# Reading a deaminase surface, one swap at a time

The target is a bacterial CMP/dCMP-type deaminase domain-containing protein. Enzymes of this family typically use a bound zinc ion to remove an amino group from cytosine nucleotides.

Target sequence: MISFDEMEQVAHQLISPTQLNKYIKYGHVGAVIQSKSGHIYTGINIDTACSMGFCAEHGAIAEMIKQGETRIIRMIAVNRHGNILPPCGRCREFISQIHPENIHAEVKVTQEKVLLLSELLPFDWKKQY

The binder is a 63-residue minibinder made of three helices.

Starting binder: AAMTQKEFIAAINLYVYLTKLKKAGKKNKKQYREAMAKFRKVIRRVRNPRQRRFLLAFLRRLA

Computed backbone of the complex, before any changes:
């Protein structure tokens, strides 16, 4: 397993800001997810007109699921300015639905702070579902 | 123009595997030597020079 510092450095290498056309830009955020097996999955953001975009975490998770894995142990995202970005609310919910144990995933949210996904989704509506 | 990241990501996962073997005390095993050879080979196929230099730094961490 590699450290969060190493995951952060990998995430930075994914950043390549690109304007594809007047509707699409991508590569401003890089995400790195480590599965329970220890394998690394990566993603970049895709921003669109009409709000159809995908967070960097979505691409990493899609590849993880394609490889038959659903358990996340660690994750981080960084932007082009070197800032660590907590996952947006959509990504927090998405990851929690993939596997019930993902509430224990470690999420780096600042340079100094790692939280569990459960701490980012207090009062989980799915407990009453 | 977008560049494929296939070799870069493959190299990262070889690094992860090598760190796992090193932590388990298996640096002197055939598994480790074979994985290390593959890691060096994949690094040479990475087309982005900045990513290649980054991976060489990761290679040095395994020493």
């Amino acid at each position: 397993m590699i450290s969060f510092d190493e995951m952060e450095q990998v995430a930075h290498q994914l950043i390549s800001p690109t304007q594809l056309n007047k509707y699409i830009k991508y590569g401003h955020v890089g995400a790195v997810i480590q599965s329970k097996s220890g394998h690394i999955y990566t993603g970049i953001n895709i921003d669109t007109a009409c709000s159809m975009g995908f967070c960097a975490e979505h691409g990493a998770i899609a590849e993880m699921i394609k490889q038959g894995e659903t358990r996340i142990i660690r994750m981080i995202a960084v932007n082009r300015h070197g800032n660590i970005l907590p996952p947006c609310g959509r990504c927090r919910e998405f990851i929690s639905q993939i596997h019930p144990e993902n509430i224990h995933a470690e999420v780096k949210v600042t340079q100094e702070k790692v939280l569990l996904l459960s701490e980012l989704l207090p009062f989980d509506w799915k407990k009453q579902y | 123009a977008a560049m494929t990241q296939k070799e870069f990501i493959a190299a990262i996962n070889l690094y992860v595997y090598l760190t796992k073997l090193k932590k388990a005390g298996k640096k002197n095993k055939k598994q480790y030597r074979e994985a290390m050879a593959k890691f060096r080979k994949v690094i040479r196929r990475v087309r982005n020079p900045r990513q290649r230099r980054f991976l060489l730094a990761f290679l040095r961490r395994l020493a």

No experiment stands behind what follows: structures, contacts and effects on binding are all computed.

The site combines a target helix (Glu6, Gln9, Val10, Gln13, Leu14), strand residues (Gly38, His39, Ile40, Thr42, Ile44) and loop residues (Met1, Ile2, Ser16). It is greasy in the middle, around Val10 and Ile40, with polar groups around it.

The binder meets it with helices 1 and 3. From helix 1, Phe8 and Ile12 cover the target's Val10, Asn13 hydrogen-bonds to His39 and to the backbone of Ile40, and Tyr15 and Val16 reach Ile2, with Tyr15 also bonding to Glu6. From helix 3, Phe54 and Phe58 pack against the target helix, Gln51 bonds to the backbone of Gln13, and Arg61 pairs with Glu6.

Each mutant below is compared with the baseline, the best design so far. A mutant predicted to bind better replaces it; otherwise the baseline stays.

## Q5I, I9M and F54L

Problem: I'd welcome your opinion on whether Q5I, I9M and F54L together push the binder's predicted affinity up or down. In the baseline, Gln5 grazes the target's Gln13 and Leu14, and Ile9 just reaches Thr42. Phe54, on helix 3, packs against Gln9, Val10 and Gln13.

Solution: Down, the model predicts, and the baseline stays. Met9 now packs on the target's Ile40 and Thr42, but Ile5 touches nothing steadily and Leu54 no longer packs on Val10. Binder Phe8 loses Leu14, and Gln51 loses its hydrogen bond to the backbone of Gln13. That lost polar contact may contribute, though three swaps made together can't be separated.

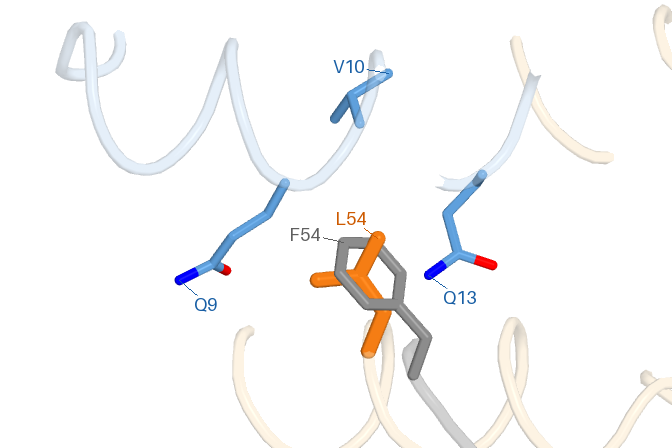
Close-up of F54L, with the old side chain in gray, the new one in orange and the target's Gln9, Val10 and Gln13 in blue. Throughout, dashed lines are the polar contacts of just the one model drawn; some don't hold up in repeat predictions, and the text doesn't count them.

## A2H, R50L, F58Y and R61L

Problem: Would you expect A2H, R50L, F58Y and R61L to destabilise the binder–target complex? Ala2 has no steady contact and Arg50 only brushes the target's Gln13. Phe58 packs on Glu6 and Val10, while Arg61 forms a salt bridge with Glu6 and a hydrogen bond to Gln9.

Solution: Yes, the complex is likely destabilised, with a large predicted drop. The baseline stays. The model can't place this mutant reliably, so its new contacts can't be read. A likely factor is charge: leucine at 61 cannot pair with the target's acidic Glu6. The other three swaps may share the blame.

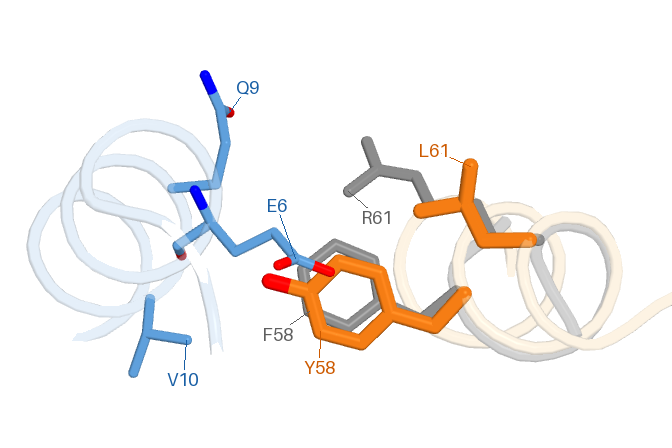
Close-up of F58Y and R61L beside the target's Glu6, Gln9 and Val10.

## V16I, A35T and F54L

Problem: Good or bad for predicted binding: V16I, A35T and F54L? Val16 packs on the target's Ile2 from helix 1. Ala35 sits on helix 2, away from the target, and Phe54 packs on Gln9, Val10 and Gln13.

Solution: Bad, and by a wide predicted margin; the baseline is unchanged. Ile16 actually gains ground, packing on the target's Ile2, Gly38 and Ile40. Leu54 keeps Gln9 and Gln13, and Thr35 touches nothing. Meanwhile, binder Asn13 loses its hydrogen bond to His39 and its packing on Ile40, and Phe8 loses Leu14. Perhaps the bulkier Ile16 crowds its neighbours, but the combination leaves that open.

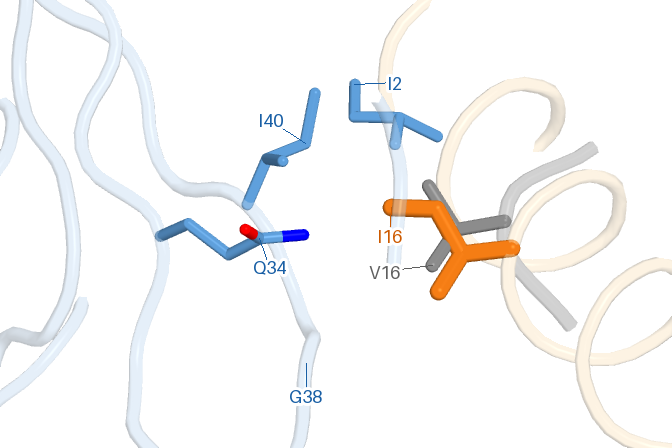
Close-up of V16I beside the target's Ile2, Gln34, Gly38 and Ile40.

## A2I, Q5L, Y15H and T19V

Problem: In which direction do A2I, Q5L, Y15H and T19V push predicted binding? All four sit on helix 1. Ala2 is free of the target, Gln5 grazes Gln13 and Leu14, and Thr19 grazes Met1 and Ile2. Tyr15 does more, packing on Ile2 and Glu6 and hydrogen-bonding to Glu6.

Solution: Downward, according to the model, so the baseline holds. The binder shifts on the target. Leu5 now packs on Leu14, but His15 keeps only a marginal touch on Ile2, and Val19 does little at Met1. Ile2 of the binder finds no partner. Histidine is smaller than tyrosine, which may explain the lost Glu6 contacts, though the shift muddies any single cause.

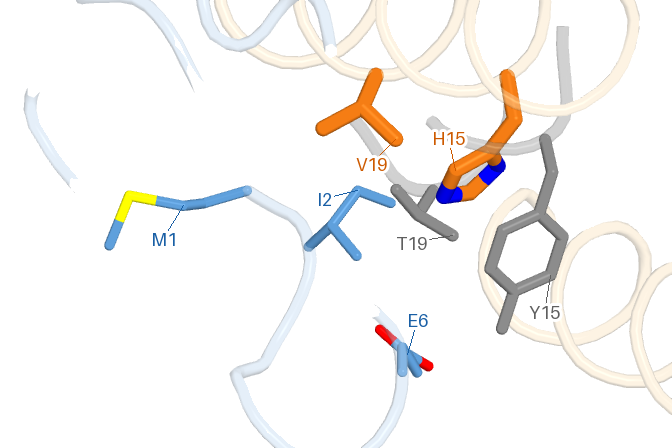
Close-up of Y15H and T19V beside the target's Met1, Ile2 and Glu6.

## Q5N, N48K and F54L

Problem: Would swapping the baseline for the Q5N, N48K and F54L mutant improve our predicted hit against the target? Gln5 makes marginal contact with Gln13 and Leu14, Asn48 lies in a loop without steady contacts, and Phe54 packs on Gln9, Val10 and Gln13.

Solution: Yes, a predicted improvement, and this mutant becomes the new baseline. Yet the contacts shrink: Leu54 packs only on the target's Gln9, Phe8 lets go of Leu14, and neither Asn5 nor Lys48 holds anything steadily. The contacts don't explain the gain, and nothing here shows which swap brings it.

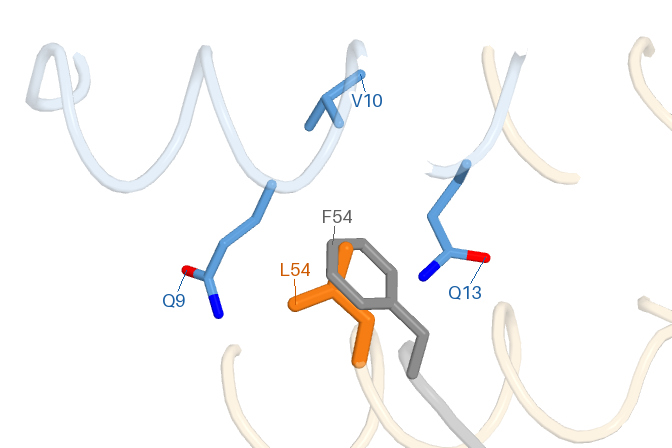
Close-up of F54L, made alongside Q5N and N48K, beside the target's Gln9, Val10 and Gln13.

## I9A, V16P and Q51N

Problem: I'd like your opinion on whether I9A, V16P and Q51N push the binder's predicted affinity up or down. On helix 1, Ile9 packs on the target's Thr42 and Val16 on Ile2. On helix 3, Gln51 packs on Gln13 and hydrogen-bonds to its backbone.

Solution: Down, and far down in the prediction; the baseline stays. The pose moves. Asn51 hydrogen-bonds to the target's Gln9 and Gln13, and Arg50 picks up Gln9, but Ala9 hardly meets Thr42, and Pro16 trades Ile2 for Gly38. Binder Tyr15 loses Glu6 altogether. Proline tends to disrupt a helix, so V16P is a plausible culprit, though not an isolated one.

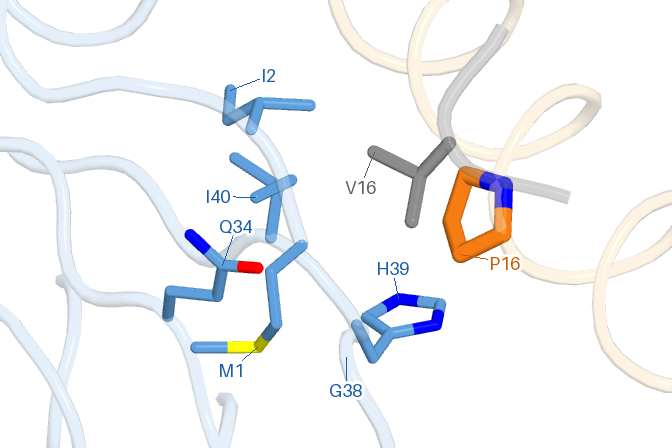
Close-up of V16P beside the target's Met1, Ile2, Gln34, Gly38, His39 and Ile40.

## F8Y, K20L and R61Y

Problem: Would you expect F8Y, K20L and R61Y to destabilise the binder–target complex? Phe8 packs on Val10 and Gln13. Lys20, further along helix 1, skims Met1 and Ser37. Arg61 bridges to Glu6 and hydrogen-bonds to Gln9.

Solution: Yes, the complex is likely destabilised, and the predicted loss is large. The baseline remains. The model settles on no trustworthy arrangement, so the new contacts stay unknown. Tyrosine at 61 lacks the positive charge that pairs with the target's Glu6, which is a likely part of the problem, but the three swaps arrive together.

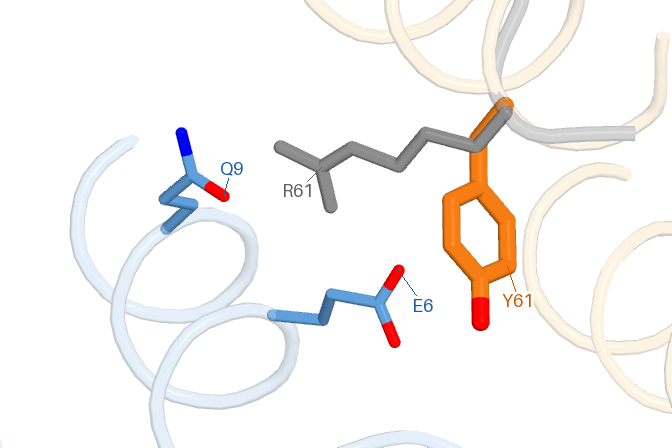
Close-up of R61Y, with the mutant laid onto the baseline's pose, beside the target's Glu6 and Gln9.

## I9T, A11G, R50G and R61K

Problem: Good or bad for predicted binding: I9T, A11G, R50G and R61K? Ile9 packs on the target's Thr42, Ala11 touches nothing, and Arg50 barely meets Gln13. Arg61 holds Glu6 through a salt bridge and Gln9 through a hydrogen bond.

Solution: Good, says the model, and the mutant is the new baseline. Thr9 still packs on Thr42 and now hydrogen-bonds to it. Lys61 keeps the salt bridge to Glu6 but gives up Gln9. Phe8 regains the target's Leu14, and the backbone of Gln51 bonds to Gln13. Gly11 and Gly50 add no firm contact. Threonine's polar hydroxyl suits a polar partner, which may be part of the gain.

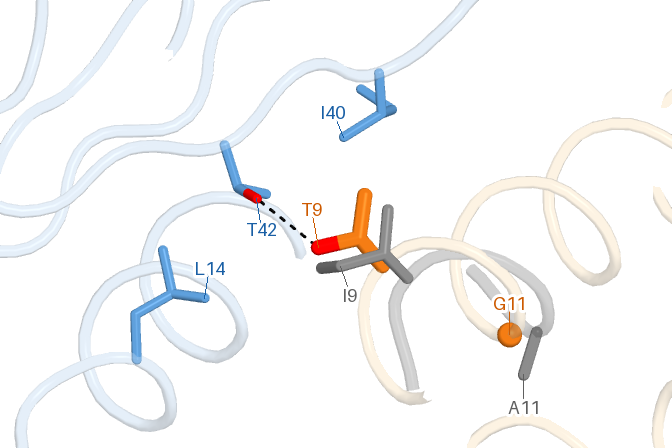
Close-up of I9T and A11G beside the target's Leu14, Ile40 and Thr42.

## F8L, V16L and K48L

Problem: In which direction do F8L, V16L and K48L push predicted binding? Phe8 now packs on Val10, Gln13 and Leu14. Val16 makes light contact with Ile2, Gly38 and Ile40, and Lys48, in the loop before helix 3, brushes residues 13 to 16 of the target.

Solution: Downward, by prediction, and the baseline stands. Leu8 packs only on Gln13, Leu48 holds nothing, and Leu16 packs on Ile2. Binder Tyr15 loses both Ile2 and Glu6. Leucine is smaller than phenylalanine and not aromatic, so it probably covers less of the greasy patch at position 8, though V16L may be what disturbs Tyr15.

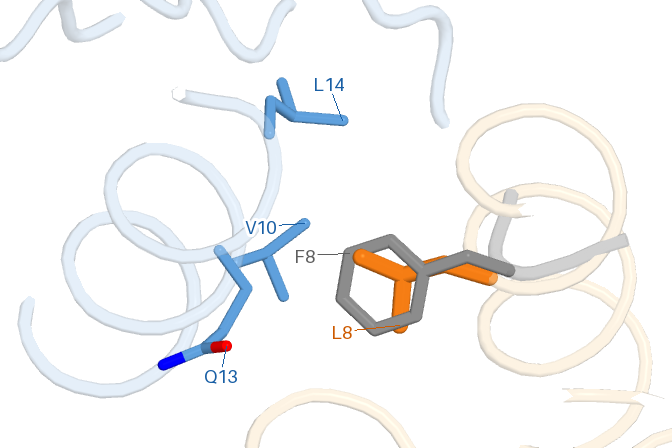
Close-up of F8L beside the target's Val10, Gln13 and Leu14.

## A2N, L14H and K20D

Problem: Would swapping the baseline for the A2N, L14H and K20D mutant improve our predicted hit against the target? All three positions are on helix 1, and none has a steady target contact.

Solution: No, it's a lateral change in the prediction, so the baseline is kept. Asn2 and His14 still touch nothing. Asp20 gains a hydrogen bond to the backbone of the target's Met1. That bond may be worth little at this edge of the site, or another swap may cancel it.

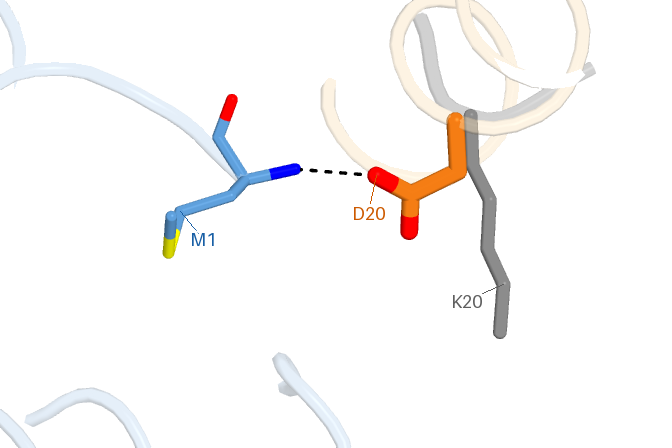
Close-up of K20D beside the target's Met1.

## T4S, I12V and K23E

Problem: What is your opinion: do T4S, I12V and K23E push the binder's predicted affinity up or down? Thr4 and Lys23, towards opposite ends of helix 1, are free of the target. Ile12, between them, packs on Val10 and Ile40.

Solution: Up, the model predicts, and the baseline moves to this mutant. Val12 keeps both greasy partners despite being smaller. Glu23 hydrogen-bonds to the backbone of the target's Met1, while Ser4 stays idle and Tyr15 gives up its packing on Ile2. The new polar contact from Glu23 is the likeliest contributor, but the swaps aren't tested apart.

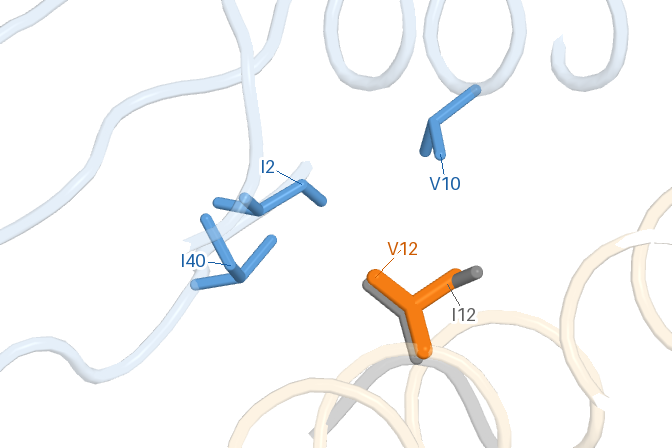
Close-up of I12V beside the target's Ile2, Val10 and Ile40.

## V42I, G50R and L54F

Problem: Would you expect V42I, G50R and L54F to destabilise the binder–target complex? Val42, on helix 2, faces away from the target. Gly50 touches Gln13 only lightly, and Leu54 packs on Gln9, Val10 and Gln13.

Solution: Yes, the complex is likely destabilised, on the model's reckoning, and the baseline stays. Phe54 packs on the same three residues as Leu54. Arg50 even gains hydrogen bonds to the backbones of the target's Gln13 and Ile15, while Gln51 loses its packing and backbone bond at Gln13. This mix of gains and losses doesn't explain the drop.

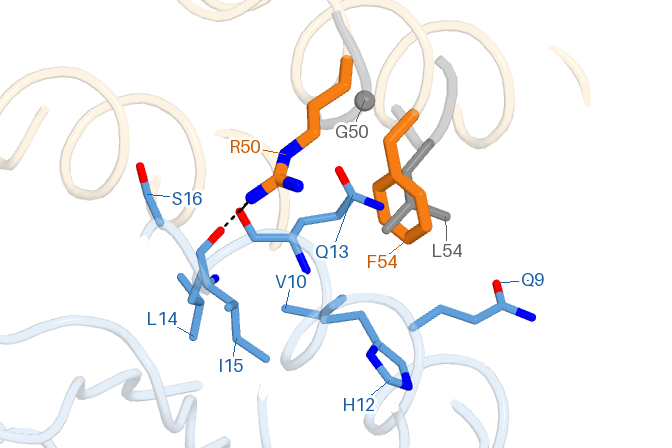
Close-up of L54F and G50R beside the target's Gln9, Val10, His12, Gln13, Leu14, Ile15 and Ser16.

## N28G, A35T and G50A

Problem: Good or bad for predicted binding: N28G, A35T and G50A? Asn28 is in a loop and Ala35 on helix 2, neither with a steady contact. Gly50 meets Gln13 only in passing.

Solution: Neither good nor bad, as far as the model can tell, and the baseline stays. Ala50 touches Gln13 as lightly as glycine did, and Gly28 and Thr35 stay clear of the target. Gln51 again loses its packing and backbone bond at Gln13, without a visible predicted cost. These small changes lie mostly outside the interface, which probably explains the flat result.

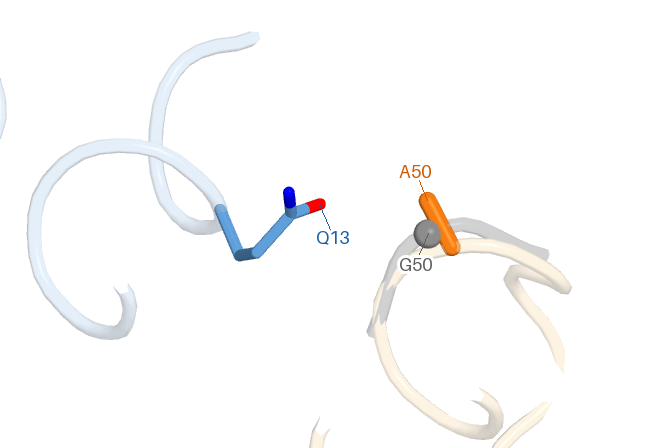
Close-up of G50A beside the target's Gln13.

## K48E, F58W and K61H

Problem: In which direction do K48E, F58W and K61H push predicted binding? Lys48 grazes the target's Leu14 and Ser16, Phe58 packs on Glu6 and Val10, and Lys61 holds the salt bridge to Glu6.

Solution: Downward, in the model's view, leaving the baseline in place. Trp58 keeps both of Phe58's partners, and Tyr15 regains Ile2. But His61 makes no steady contact, Glu48 none either, and Leu54 loses Gln13. Histidine is mostly uncharged at neutral pH, so the lost salt bridge is a reasonable suspect, with the other swaps not excluded.

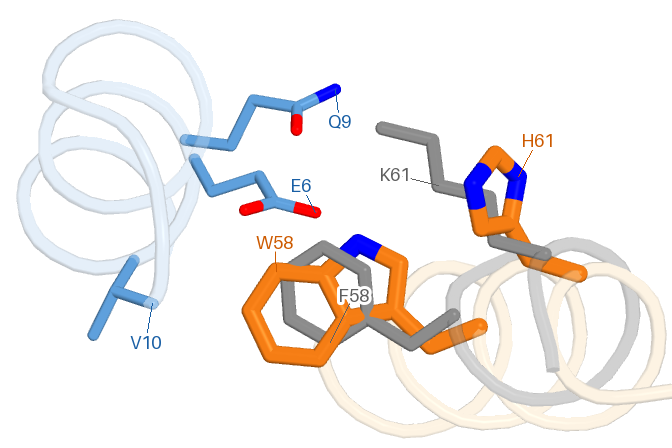
Close-up of F58W and K61H beside the target's Glu6, Gln9 and Val10.

## T9I, V12I and L54I

Problem: Would swapping the baseline for the T9I, V12I and L54I mutant improve our predicted hit against the target? Thr9 packs on and hydrogen-bonds to Thr42, Val12 packs on Val10 and Ile40, and Leu54 covers Gln9, Val10 and Gln13.

Solution: No, a predicted setback, and the baseline stays. Ile12 and Ile54 keep their predecessors' partners, and Ile9 still packs on Thr42 but cannot hydrogen-bond to it. Tyr15 swaps its Glu6 contacts for Ile2, and Val16 moves from Ile2 to Gly38. Losing polar contacts at both Thr42 and Glu6 is a plausible reason.

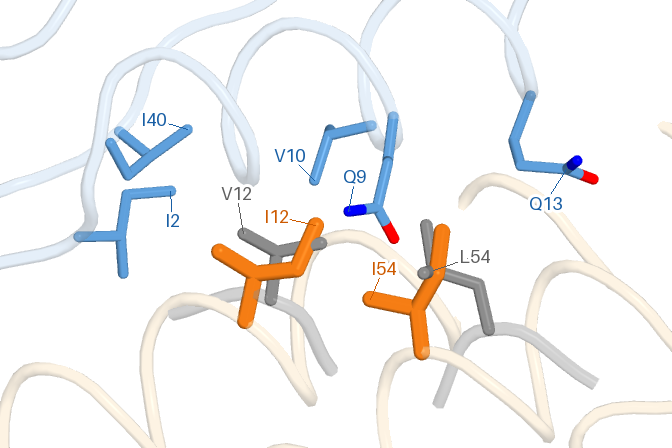
Close-up of L54I and V12I beside the target's Ile2, Gln9, Val10, Gln13 and Ile40.

## N13K, Y15K, K48R and L54F

Problem: Do N13K, Y15K, K48R and L54F push the binder's predicted affinity up or down, in your opinion? Asn13 packs on His39 and Ile40, with hydrogen bonds to His39 and to the backbone of Ile40. Tyr15 packs on and bonds to Glu6, Lys48 skims Leu14 and Ser16, and Leu54 packs on Gln9, Val10 and Gln13.

Solution: Down, with a large predicted loss, so the baseline is kept. The model finds no dependable placement, and the new contacts can't be described. Lysine is long and charged, a poor stand-in for either Asn13's compact amide or Tyr15's aromatic ring, so those two swaps are natural suspects. The mutant doesn't separate them.

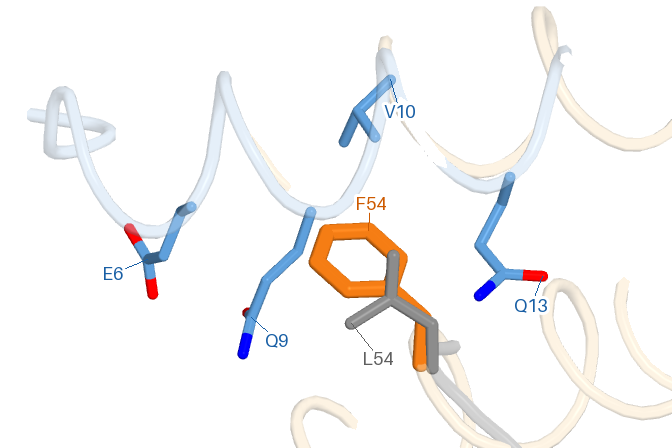
Close-up of L54F, with the mutant laid onto the baseline's pose, beside the target's Glu6, Gln9, Val10 and Gln13.

## The design that remains

The last baseline is the overall best. It carries T4S, Q5N, I9T, A11G, I12V, K23E, N48K, R50G, F54L and R61K, and is predicted to bind far better than the starting binder, with a confidently modelled interface.

Final binder: AAMSNKEFTAGVNLYVYLTKLKEAGKKNKKQYREAMAKFRKVIRRVRKPGQRRLLLAFLRKLA

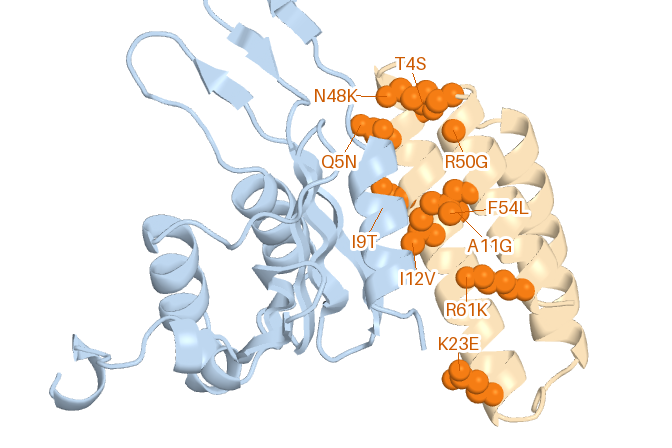
The whole final complex, with the target in pale blue, the binder in pale orange and the side chains that differ from the start as orange spheres.

## What this target wants from a binder

The predictions favor a greasy core. Position 8 does best with phenylalanine; tyrosine and leucine appear only in losing mutants. Position 12 needs a branched aliphatic side chain: valine and isoleucine both cover the target's Val10 and Ile40. Position 54 wants a greasy residue too. Leucine is in the final design, but it also appears in losing mutants, so its edge over phenylalanine or isoleucine is tentative. Phenylalanine serves at 58, where tyrosine and tryptophan were tried only while the charge at 61 was also removed.

Around that core, polarity should match. Position 61 wants a positive charge facing the target's Glu6: arginine and lysine both make the salt bridge, while leucine, tyrosine and histidine all sit in losing mutants. Threonine at 9 can bond to Thr42, Asn13 serves His39 and Ile40, and Tyr15 reaches Glu6. Glutamate at 23 can bond to Met1's backbone, but aspartate at 20 does the same without a predicted gain, so that bond is no guarantee.

Avoid reshaping position 16, where isoleucine, leucine and proline all accompany losses, and avoid lysines in place of Asn13 and Tyr15. Above all, don't just add up contacts: some mutants gain them and are still predicted to bind worse. Since every mutant combined several swaps, these are leanings to test one at a time.